# Antibody Fv design against a DUF2249 domain-containing protein

Target, a DUF2249 domain-containing protein from unclassified Gammaproteobacteria: MRAKEITLDACDLEPPEPYELATAALKNLQPGEYVRLLIPRQPRILYPWLAEHSFMATTRRINDELFEIFIWAGHDTDTGSEINHMLK

Starting Fv, with heavy (HC) and light (LC) chains each numbered sequentially: VH: DVQLQESGPGLVKPSQSLSLTCSVTGYSITSGYAWSWIRQFPGNKLEWMGYISYRGRTYFNPSLKSRFSITRDTSKNQFFLKLNSVTTEDTATYYCTRFDNTDDLFDFWGQGTSVTVSS VL: DIQLTQTTSSLSASLGDRVTISCRASQDIGRFLNWYQQKPDGTVKLLIYYSKQLESGVPSRFTASGSGRDYSLAISNLEQEDIATYFCQQGYRSVRTFGGGTKLEIK

The two are predicted to dock like this:
């Protein structure tokens, strides 16, 4: 992949830290970058925030205790295409 | 469907221990979330007491001092509250809840069980 | 601890009315505020999370808004089943706290 991953591990964080970590990284997201968020559950609050700020996301369940959420800017279609291809 | 149901005595004498059970159906208490106790005093005040996570870690409301414990029996899909040396100030309706520790909310509640501490 | 104040403890309205319930936090909580409905029989359910997001199965006549310290829940076209006590809860810091509740009655 040409896109650069920003990995965020939120598995041992307490609320609201996972949300604050993710949103801070996304506010500074550069063209060609995406966030890979590791989290023990699918977040209810983050998904509405993503929609409100024009981010796209694809979630992959790794196991019962771990999810990966891939997040990119909605207008960055090249990065989105690379992520979607990688997850095939 | 996730359901939580409290059980235990409705009347407890001062200085004794209060023991409550929450029975969970429709979701394994080891699969995710945290499993919490909330009590409601006469006059409607709600107080979060603490939770036991799906991994078995416990977290308590720091303002409540360690007069109680939260434990679980994963083979029965149950978790428990034990409150020692009760006083009349512990009279309340006790709820067990599923706590979403990612988003800090209580999405499923039991029906509540009324506990009176009286001589 | 973050204190949540619901200054109106009881509120009377007629069927079909629109009512608004307020919740004020002692500090900015960044929209990390949830609303719960407690029916007269004691049953409790989540209505709203993150200031304005409806929980699944909640009727669209429930709306909510707010940011910073000030939050509100509105119920349009009030129905008999909406008779309940409404609580706000903050999810901003590790000590979870609730408002004192607002009891909604039909006059």
């Amino acid at each position: 992949m040409r896109a650069k991953e920003i990995t965020l591990d939120a598995c041992d964080l307490e609320p609201p830290e996972p949300y604050e970590l993710a949103t801070a990284a996304l506010k500074n997201l550069q063209p060609g970058e995406y966030v890979r968020l590791l989290i023990p559950r699918q977040p209810r609050i983050l998904y509405p925030w993503l929609a409100e700020h024009s981010f796209m996301a694809t979630t992959r369940r790794i196991n019962d205790e771990l999810f990966e959420i891939f997040i990119w800017a909605g207008h960055d279609t090249d990065t989105g295409s690379e992520i979607n291809h990688m997850l095939k | 469907d996730v359901q939580l149901q409290e059980s235990g005595p409705g009347l407890v004498k001062p200085s004794q221990s209060l023991s409550l059970t929450c029975s969970v159906t429709g979701y394994s208490i080891t699969s995710g979330y945290a499993w919490s106790w909330i009590r409601q005093f006469p006059g409607n005040k709600l107080e979060w007491m603490g939770y036991i996570s799906y991994r078995g870690r416990t977290y308590f409301n720091p303002s409540l001092k360690s007069r109680f414990s939260i434990t679980r029996d994963t083979s029965k899909n149950q978790f428990f509250l034990k409150l020692n040396s009760v006083t009349t100030e512990d009279t309340a309706t006790y709820y067990c809840t599923r706590f979403d520790n990612t988003d800090d909310l209580f999405d499923f509640w039991g029906q509540g069980t009324s506990v009176t501490v009286s001589s | 601890d973050i204190q949540l104040t619901q200054t109106t403890s009881s509120l009377s309205a007629s069927l079909g009315d629109r009512v608004t319930i307020s919740c004020r936090a002692s500090q900015d909580i960044g929209r990390f505020l949830n609303w719960y409905q407690q029916k007269p029989d004691g049953t409790v359910k989540l209505l709203i999370y993150y200031s304005k997001q409806l929980e699944s199965g909640v009727p669209s006549r429930f709306t909510a808004s707010g940011s910073g310290r000030d939050y509100s829940l509105a119920i349009s076209n009030l129905e008999q089943e909406d008779i309940a006590t409404y609580f706000c809860q903050q999810g901003y810091r590790s000590v979870r706290t609730f408002g004192g509740g607002t009891k909604l009655e039909i006059k």

All structures and binding outcomes here were predicted by computation, and none was measured.

Candidate 1. LC p.Arg93Ser replaced a CDR-L3 arginine that formed a salt bridge with target Glu20. Predicted affinity was lower than for the starting design, which remained the incumbent. No reliable binding pose emerged, possibly because a short, neutral serine could neither reach the glutamate nor complement its charge.

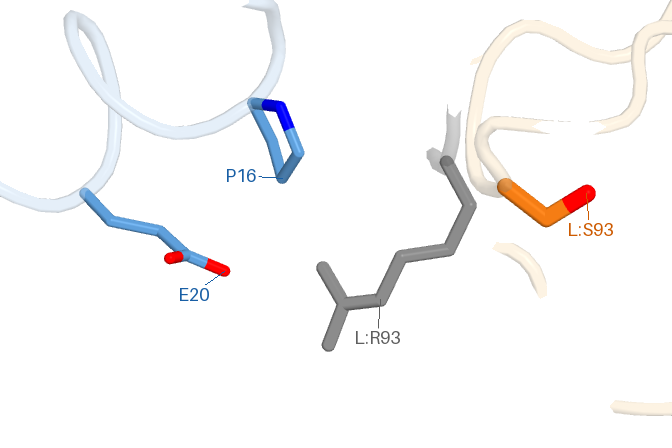
LC p.Arg93Ser near target Pro16 and Glu20, with the old side chain gray, the new one orange and target residues blue. The close-ups each come from a single predicted structure, whose polar contacts are dashed; the discussion ignores those that don't recur across predictions.

Candidate 2. HC p.Tyr54Lys changed a CDR-H2 tyrosine that lay against target Glu65. Predicted affinity was about the same, so the incumbent stayed. Lysine hydrogen-bonded to the Glu65 backbone without forming a salt bridge. HC Tyr59 gained contact with target Glu14 while HC Thr102 lost target Ile39, and these shifts may have canceled out.

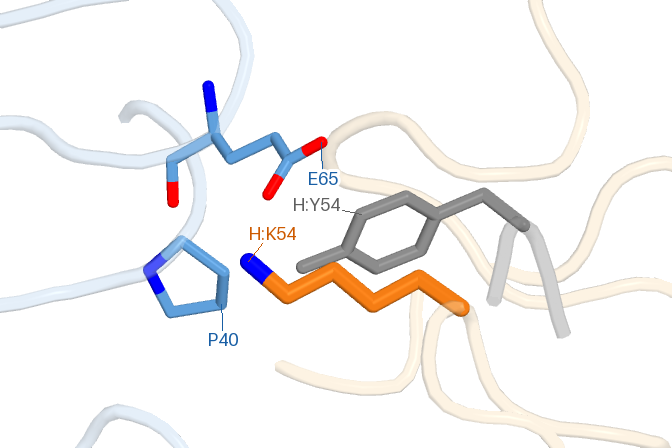
HC p.Tyr54Lys with target Pro40 and Glu65.

Candidate 3. HC p.Tyr59Arg, also in CDR-H2, replaced a tyrosine that only grazed target Glu14. It was computed to be neutral and was not kept. Arginine packed against Glu14 and formed a salt bridge with it, but HC Arg55 lost its bridge to target Asp12, apparently trading one charge pair for another.

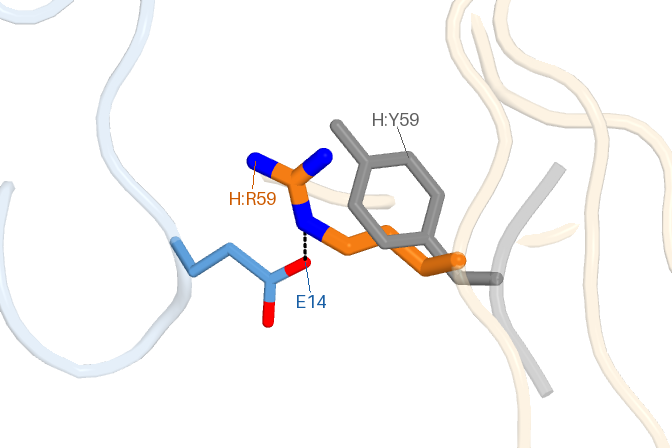
HC p.Tyr59Arg with target Glu14.

Candidate 4. HC p.Thr30Ser removed a methyl group from a CDR-H1 residue in marginal contact with target Glu65. Predicted affinity hardly moved, and the incumbent stood. Serine made no consistent target contact, suggesting that this peripheral position contributed little.

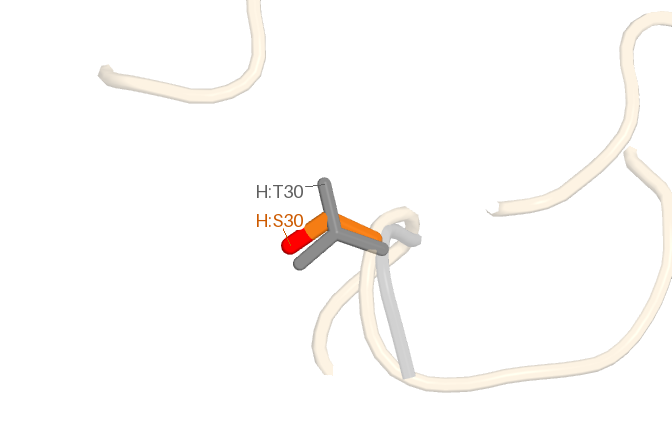
HC p.Thr30Ser, with the old binder laid onto the new pose and no target residue close enough to draw.

Candidate 5. LC p.Phe32Ala removed a CDR-L1 ring that rested on target Pro16, Tyr19 and Ile45. The substitution was predicted to destabilize the complex and was dropped. The binder could not be placed with confidence, probably because alanine left this hydrophobic patch uncovered.

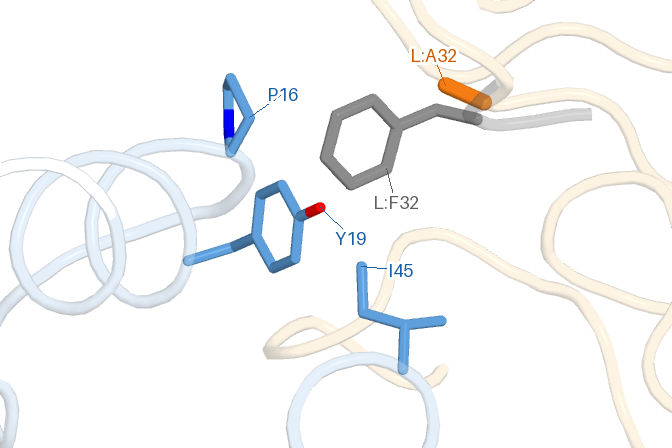
LC p.Phe32Ala with target Pro16, Tyr19 and Ile45.

Candidate 6. LC p.Tyr50Arg replaced a CDR-L2 tyrosine that hydrogen-bonded to target Tyr19 and packed against both Tyr19 and Ile45. This was computed to be unfavorable and was not retained. The pose became uncertain; a flexible, charged side chain was presumably a poor substitute for a ring on this largely nonpolar surface.

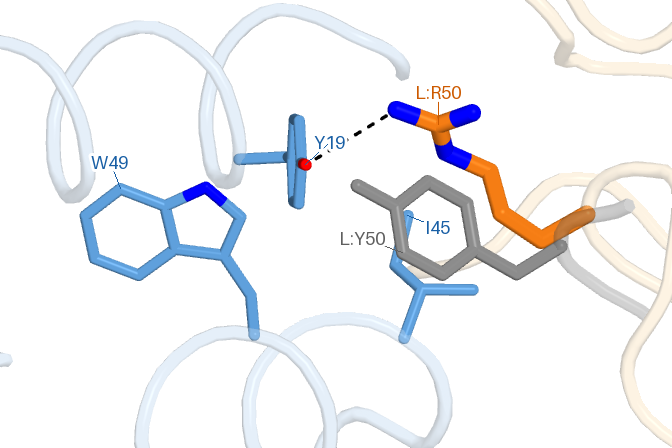
LC p.Tyr50Arg with target Tyr19, Ile45 and Trp49.

Candidate 7. HC p.Tyr51Trp/p.Tyr54Phe altered two CDR-H2 tyrosines, the first hydrogen-bonded to target Glu14 and the second lying against target Glu65. Predicted affinity was lower, leaving the incumbent in place. No dependable pose was found. Both hydroxyls were gone and position 51 was bulkier, but the two substitutions' effects could not be separated.

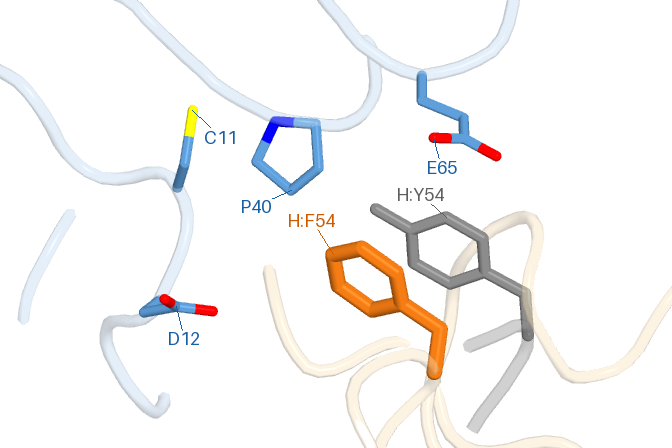
HC p.Tyr54Phe with target Cys11, Asp12, Pro40 and Glu65.

Candidate 8. LC p.Arg96Tyr replaced the CDR-L3 arginine that formed a salt bridge with target Glu14. It was predicted to destabilize the complex and was set aside. The model gave no trustworthy pose. Tyrosine likely lacked the charge and flexible hydrogen-bonding reach suited to this acidic target loop.

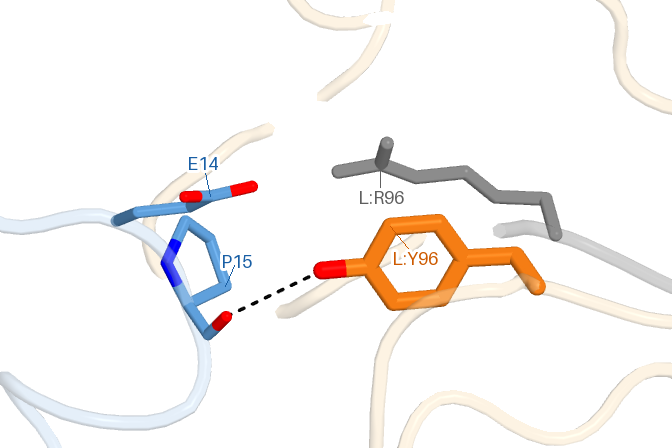
LC p.Arg96Tyr with target Glu14 and Pro15.

Candidate 9. HC p.Asn101Asp added a negative charge to a CDR-H3 residue that brushed target Pro15. Predicted affinity was essentially unchanged, and asparagine stayed. Aspartate formed a salt bridge with target Arg41, though the cost of stripping water from the charges may have offset it.

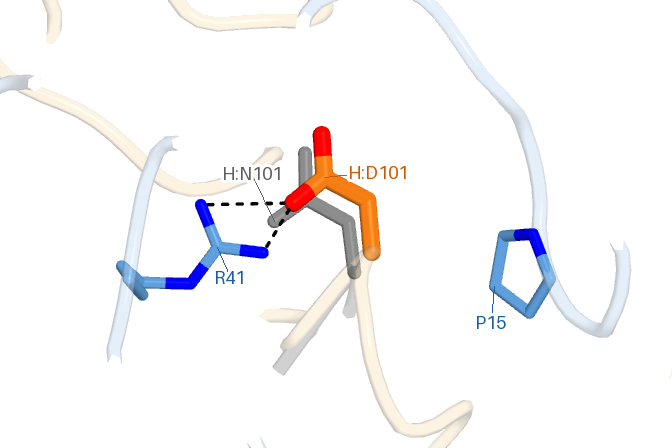
HC p.Asn101Asp with target Pro15 and Arg41.

Candidate 10. HC p.Tyr51Phe removed only the hydroxyl from the CDR-H2 tyrosine that hydrogen-bonded to target Glu14. The substitution was computed to be unfavorable and was discarded. The pose was again unresolved. Together with candidate 7, this suggested that Glu14 needed the hydroxyl and that a ring alone was insufficient.

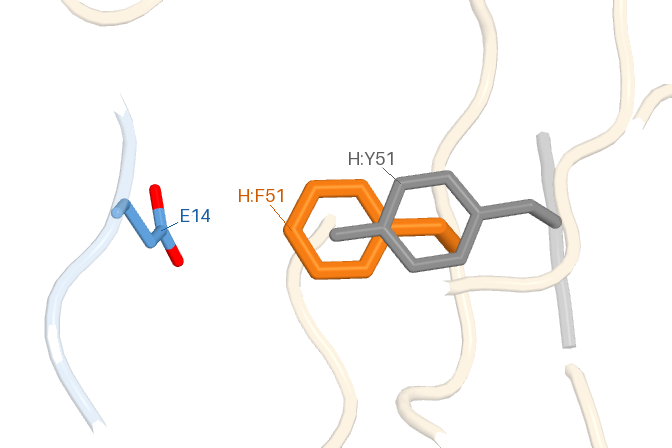
HC p.Tyr51Phe with target Glu14.

Candidate 11. LC p.Phe32Tyr added a hydroxyl to the CDR-L1 ring lying on target Pro16, Tyr19 and Ile45. Predicted affinity was lower, so phenylalanine remained. No convincing pose was obtained. Since alanine had also scored below the incumbent, the site appeared to need a full ring without a polar tip.

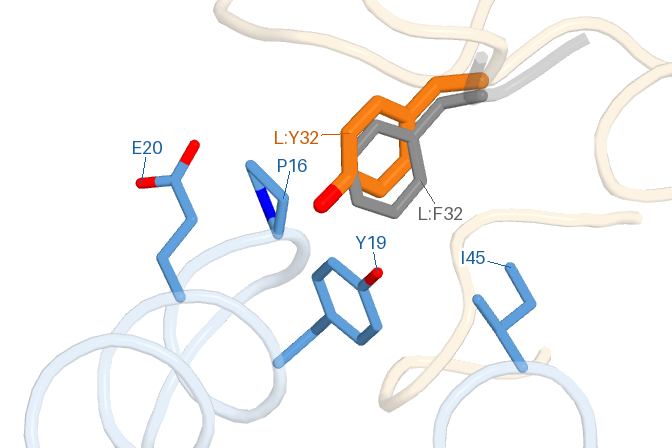
LC p.Phe32Tyr with target Pro16, Tyr19, Glu20 and Ile45.

Candidate 12. HC p.Ser31Gly removed a CDR-H1 side chain in faint contact with target Arg41 and Asp64. It was predicted to stabilize the complex and became the incumbent. Glycine only skimmed target Asp64 and Glu65. Elsewhere, HC Tyr54 gained a hydrogen bond to the target Cys11 backbone, HC Tyr59 settled against target Glu14, and LC Phe32 lost target Pro16. Glycine's own contacts did not explain the gain; its flexibility may have let neighboring loops adjust.

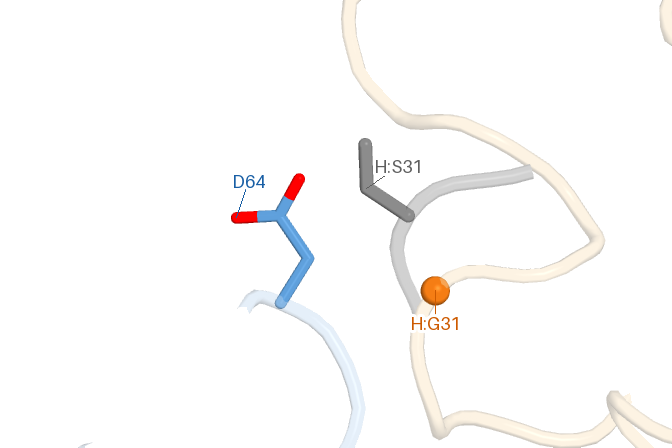
HC p.Ser31Gly with target Asp64.

Candidate 13. HC p.Asp104Glu/LC p.Glu55Tyr lengthened a CDR-H3 residue resting on target Pro15 and replaced a CDR-L2 glutamate salt-bridged to target Arg44. Predicted affinity was much lower, and neither substitution was kept. The complex had no well-defined pose. Crowding at Pro15, loss of the charge pair, or both could have been responsible.

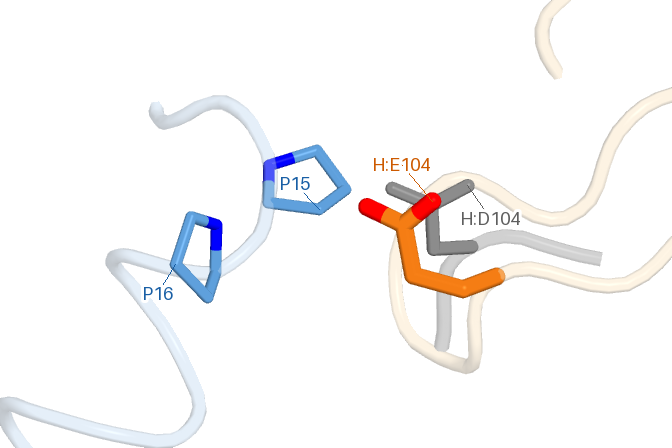
HC p.Asp104Glu with target Pro15 and Pro16.

Candidate 14. HC p.Thr102Ile/p.Asp104Asn changed two CDR-H3 residues that touched target Pro43 and Pro15, respectively. The pair was computed to be strongly favorable and was carried forward as the new incumbent. Isoleucine packed against target Ile39, Pro40, Arg41 and Pro43, while asparagine kept the Pro15 contact. HC Tyr51 gained packing with target Glu14, and HC Arg57 took over the target Asp12 salt bridge from HC Arg55. Broader nonpolar contact and removal of a charge beside proline were both plausible causes, but neither substitution was tested alone.

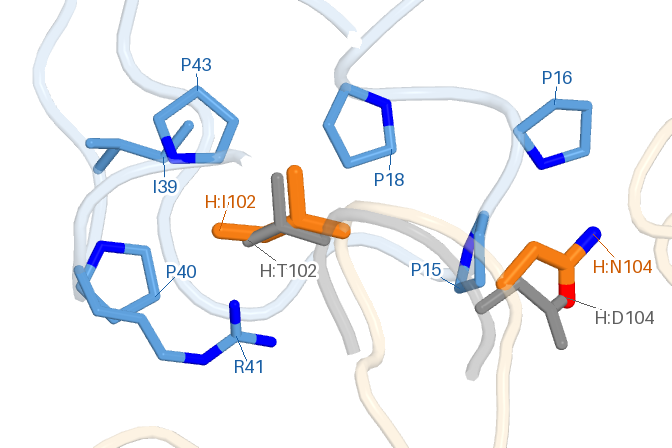
HC p.Thr102Ile/p.Asp104Asn with target Pro15, Ile39, Pro40, Arg41 and Pro43.

Candidate 15. HC p.Asn101Trp/LC p.Glu55Tyr replaced the CDR-H3 asparagine, by then hydrogen-bonded to target Arg41, and the CDR-L2 glutamate paired with target Arg44. The combination was predicted to destabilize the complex greatly and was dropped. Tryptophan lay against target Leu13, Pro15 and Pro40, while tyrosine scarcely reached Arg44. HC Tyr33 gained a hydrogen bond to Arg44, but CDR-H2 lost contacts with target Asp12 and Glu14. Candidate 13 shared LC p.Glu55Tyr, which cast suspicion on the lost salt bridge without proving it responsible.

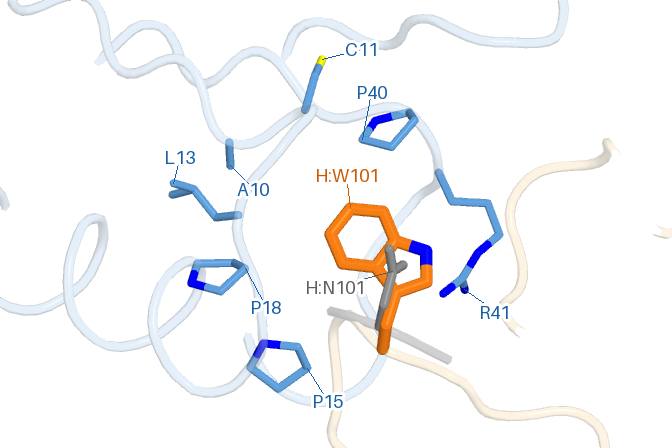
HC p.Asn101Trp with target Leu13, Pro15, Pro40 and Arg41.

Candidate 16. HC p.Asp107Glu lengthened a CDR-H3 aspartate that packed against target Arg44 and formed a salt bridge with it. Predicted affinity was lower, and the incumbent held. Glutamate preserved both interactions, so the local contacts did not explain the decline. The HC Gly32 backbone lost its hydrogen bond to target Arg41, HC Asp103 gained one to target Tyr19, and the target Asp12 bridge returned from HC Arg57 to HC Arg55. The extra length may have nudged the pose.

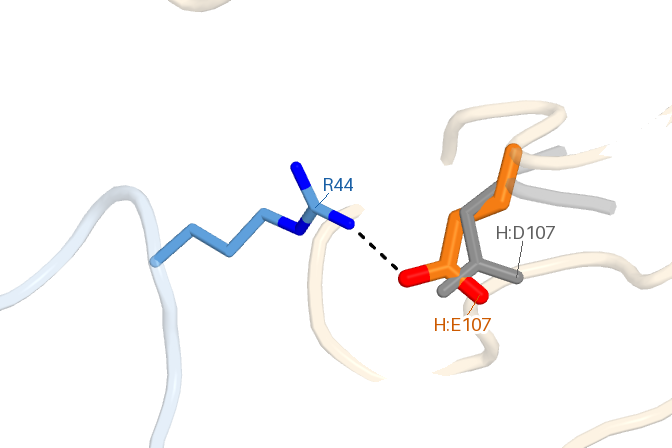
HC p.Asp107Glu with target Arg44.

Candidate 17. HC p.Gly32Thr added a side chain to a CDR-H1 residue whose backbone hydrogen-bonded to target Arg41. It was computed to be favorable and became the incumbent. Threonine kept that bond and packed against target Pro40 and Glu65, probably filling spare room, although HC Tyr54 lost Pro40. HC Tyr51 gained a hydrogen bond to target Glu14, HC Arg55 a salt bridge to target Asp12, and LC Tyr50 contact with target Trp49. LC Arg96 lost its Glu14 bridge, but in this design it hydrogen-bonded to the target Pro15 backbone.

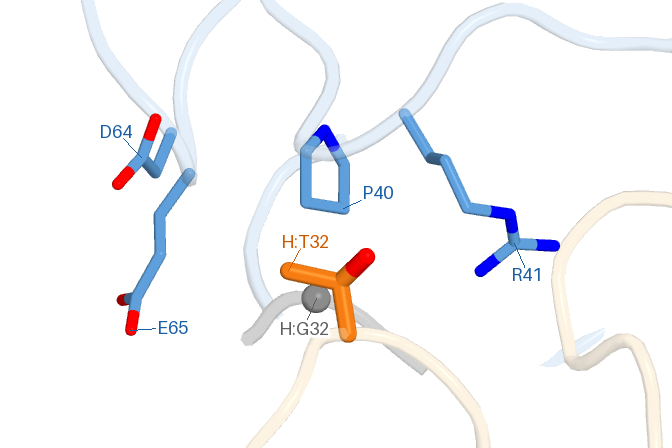
HC p.Gly32Thr with target Pro40, Arg41, Asp64 and Glu65.

Candidate 17 was the best design overall. It carried HC p.Ser31Gly/p.Gly32Thr/p.Thr102Ile/p.Asp104Asn, with a confidently modelled interface and much higher predicted affinity than the starting design.

Final sequence: VH: DVQLQESGPGLVKPSQSLSLTCSVTGYSITGTYAWSWIRQFPGNKLEWMGYISYRGRTYFNPSLKSRFSITRDTSKNQFFLKLNSVTTEDTATYYCTRFDNIDNLFDFWGQGTSVTVSS VL: DIQLTQTTSSLSASLGDRVTISCRASQDIGRFLNWYQQKPDGTVKLLIYYSKQLESGVPSRFTASGSGRDYSLAISNLEQEDIATYFCQQGYRSVRTFGGGTKLEIK

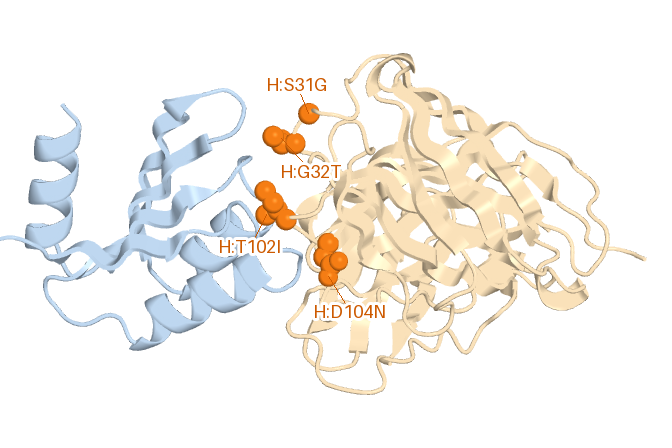
The whole final complex, with the target pale blue, the binder pale orange and side chains that differ from the start as orange spheres.

The predictions favored acidic side chains around target Arg44, supplied by HC Asp100, HC Asp107 and LC Glu55, with HC Asp103 bonding to the target backbone at Arg44 and Ile45. Target Asp12 and Glu14 suited donors and positive charges, notably HC Tyr51, HC Arg55 and nearby LC Arg96. The target surface around Tyr19, Ile45 and Trp49 favored the rings of LC Phe32 and LC Tyr50, with LC Arg31 pairing with target Glu52. Near the target's Ile39–Pro43 stretch, the models preferred HC Gly31, HC Thr32 and nonpolar HC Ile102, the last tested only alongside neutral HC Asn104 at target Pro15.

The predictions argued against removing the HC Tyr51 hydroxyl, shrinking or hydroxylating LC Phe32, putting arginine at LC position 50, or lengthening HC Asp107. They also favored keeping LC Arg96 and LC Arg93, although the latter's bridge to target Glu20 was absent from the final model. Replacing LC Glu55 remained suspect, and new salt bridges from HC positions 59 and 101 brought no predicted gain.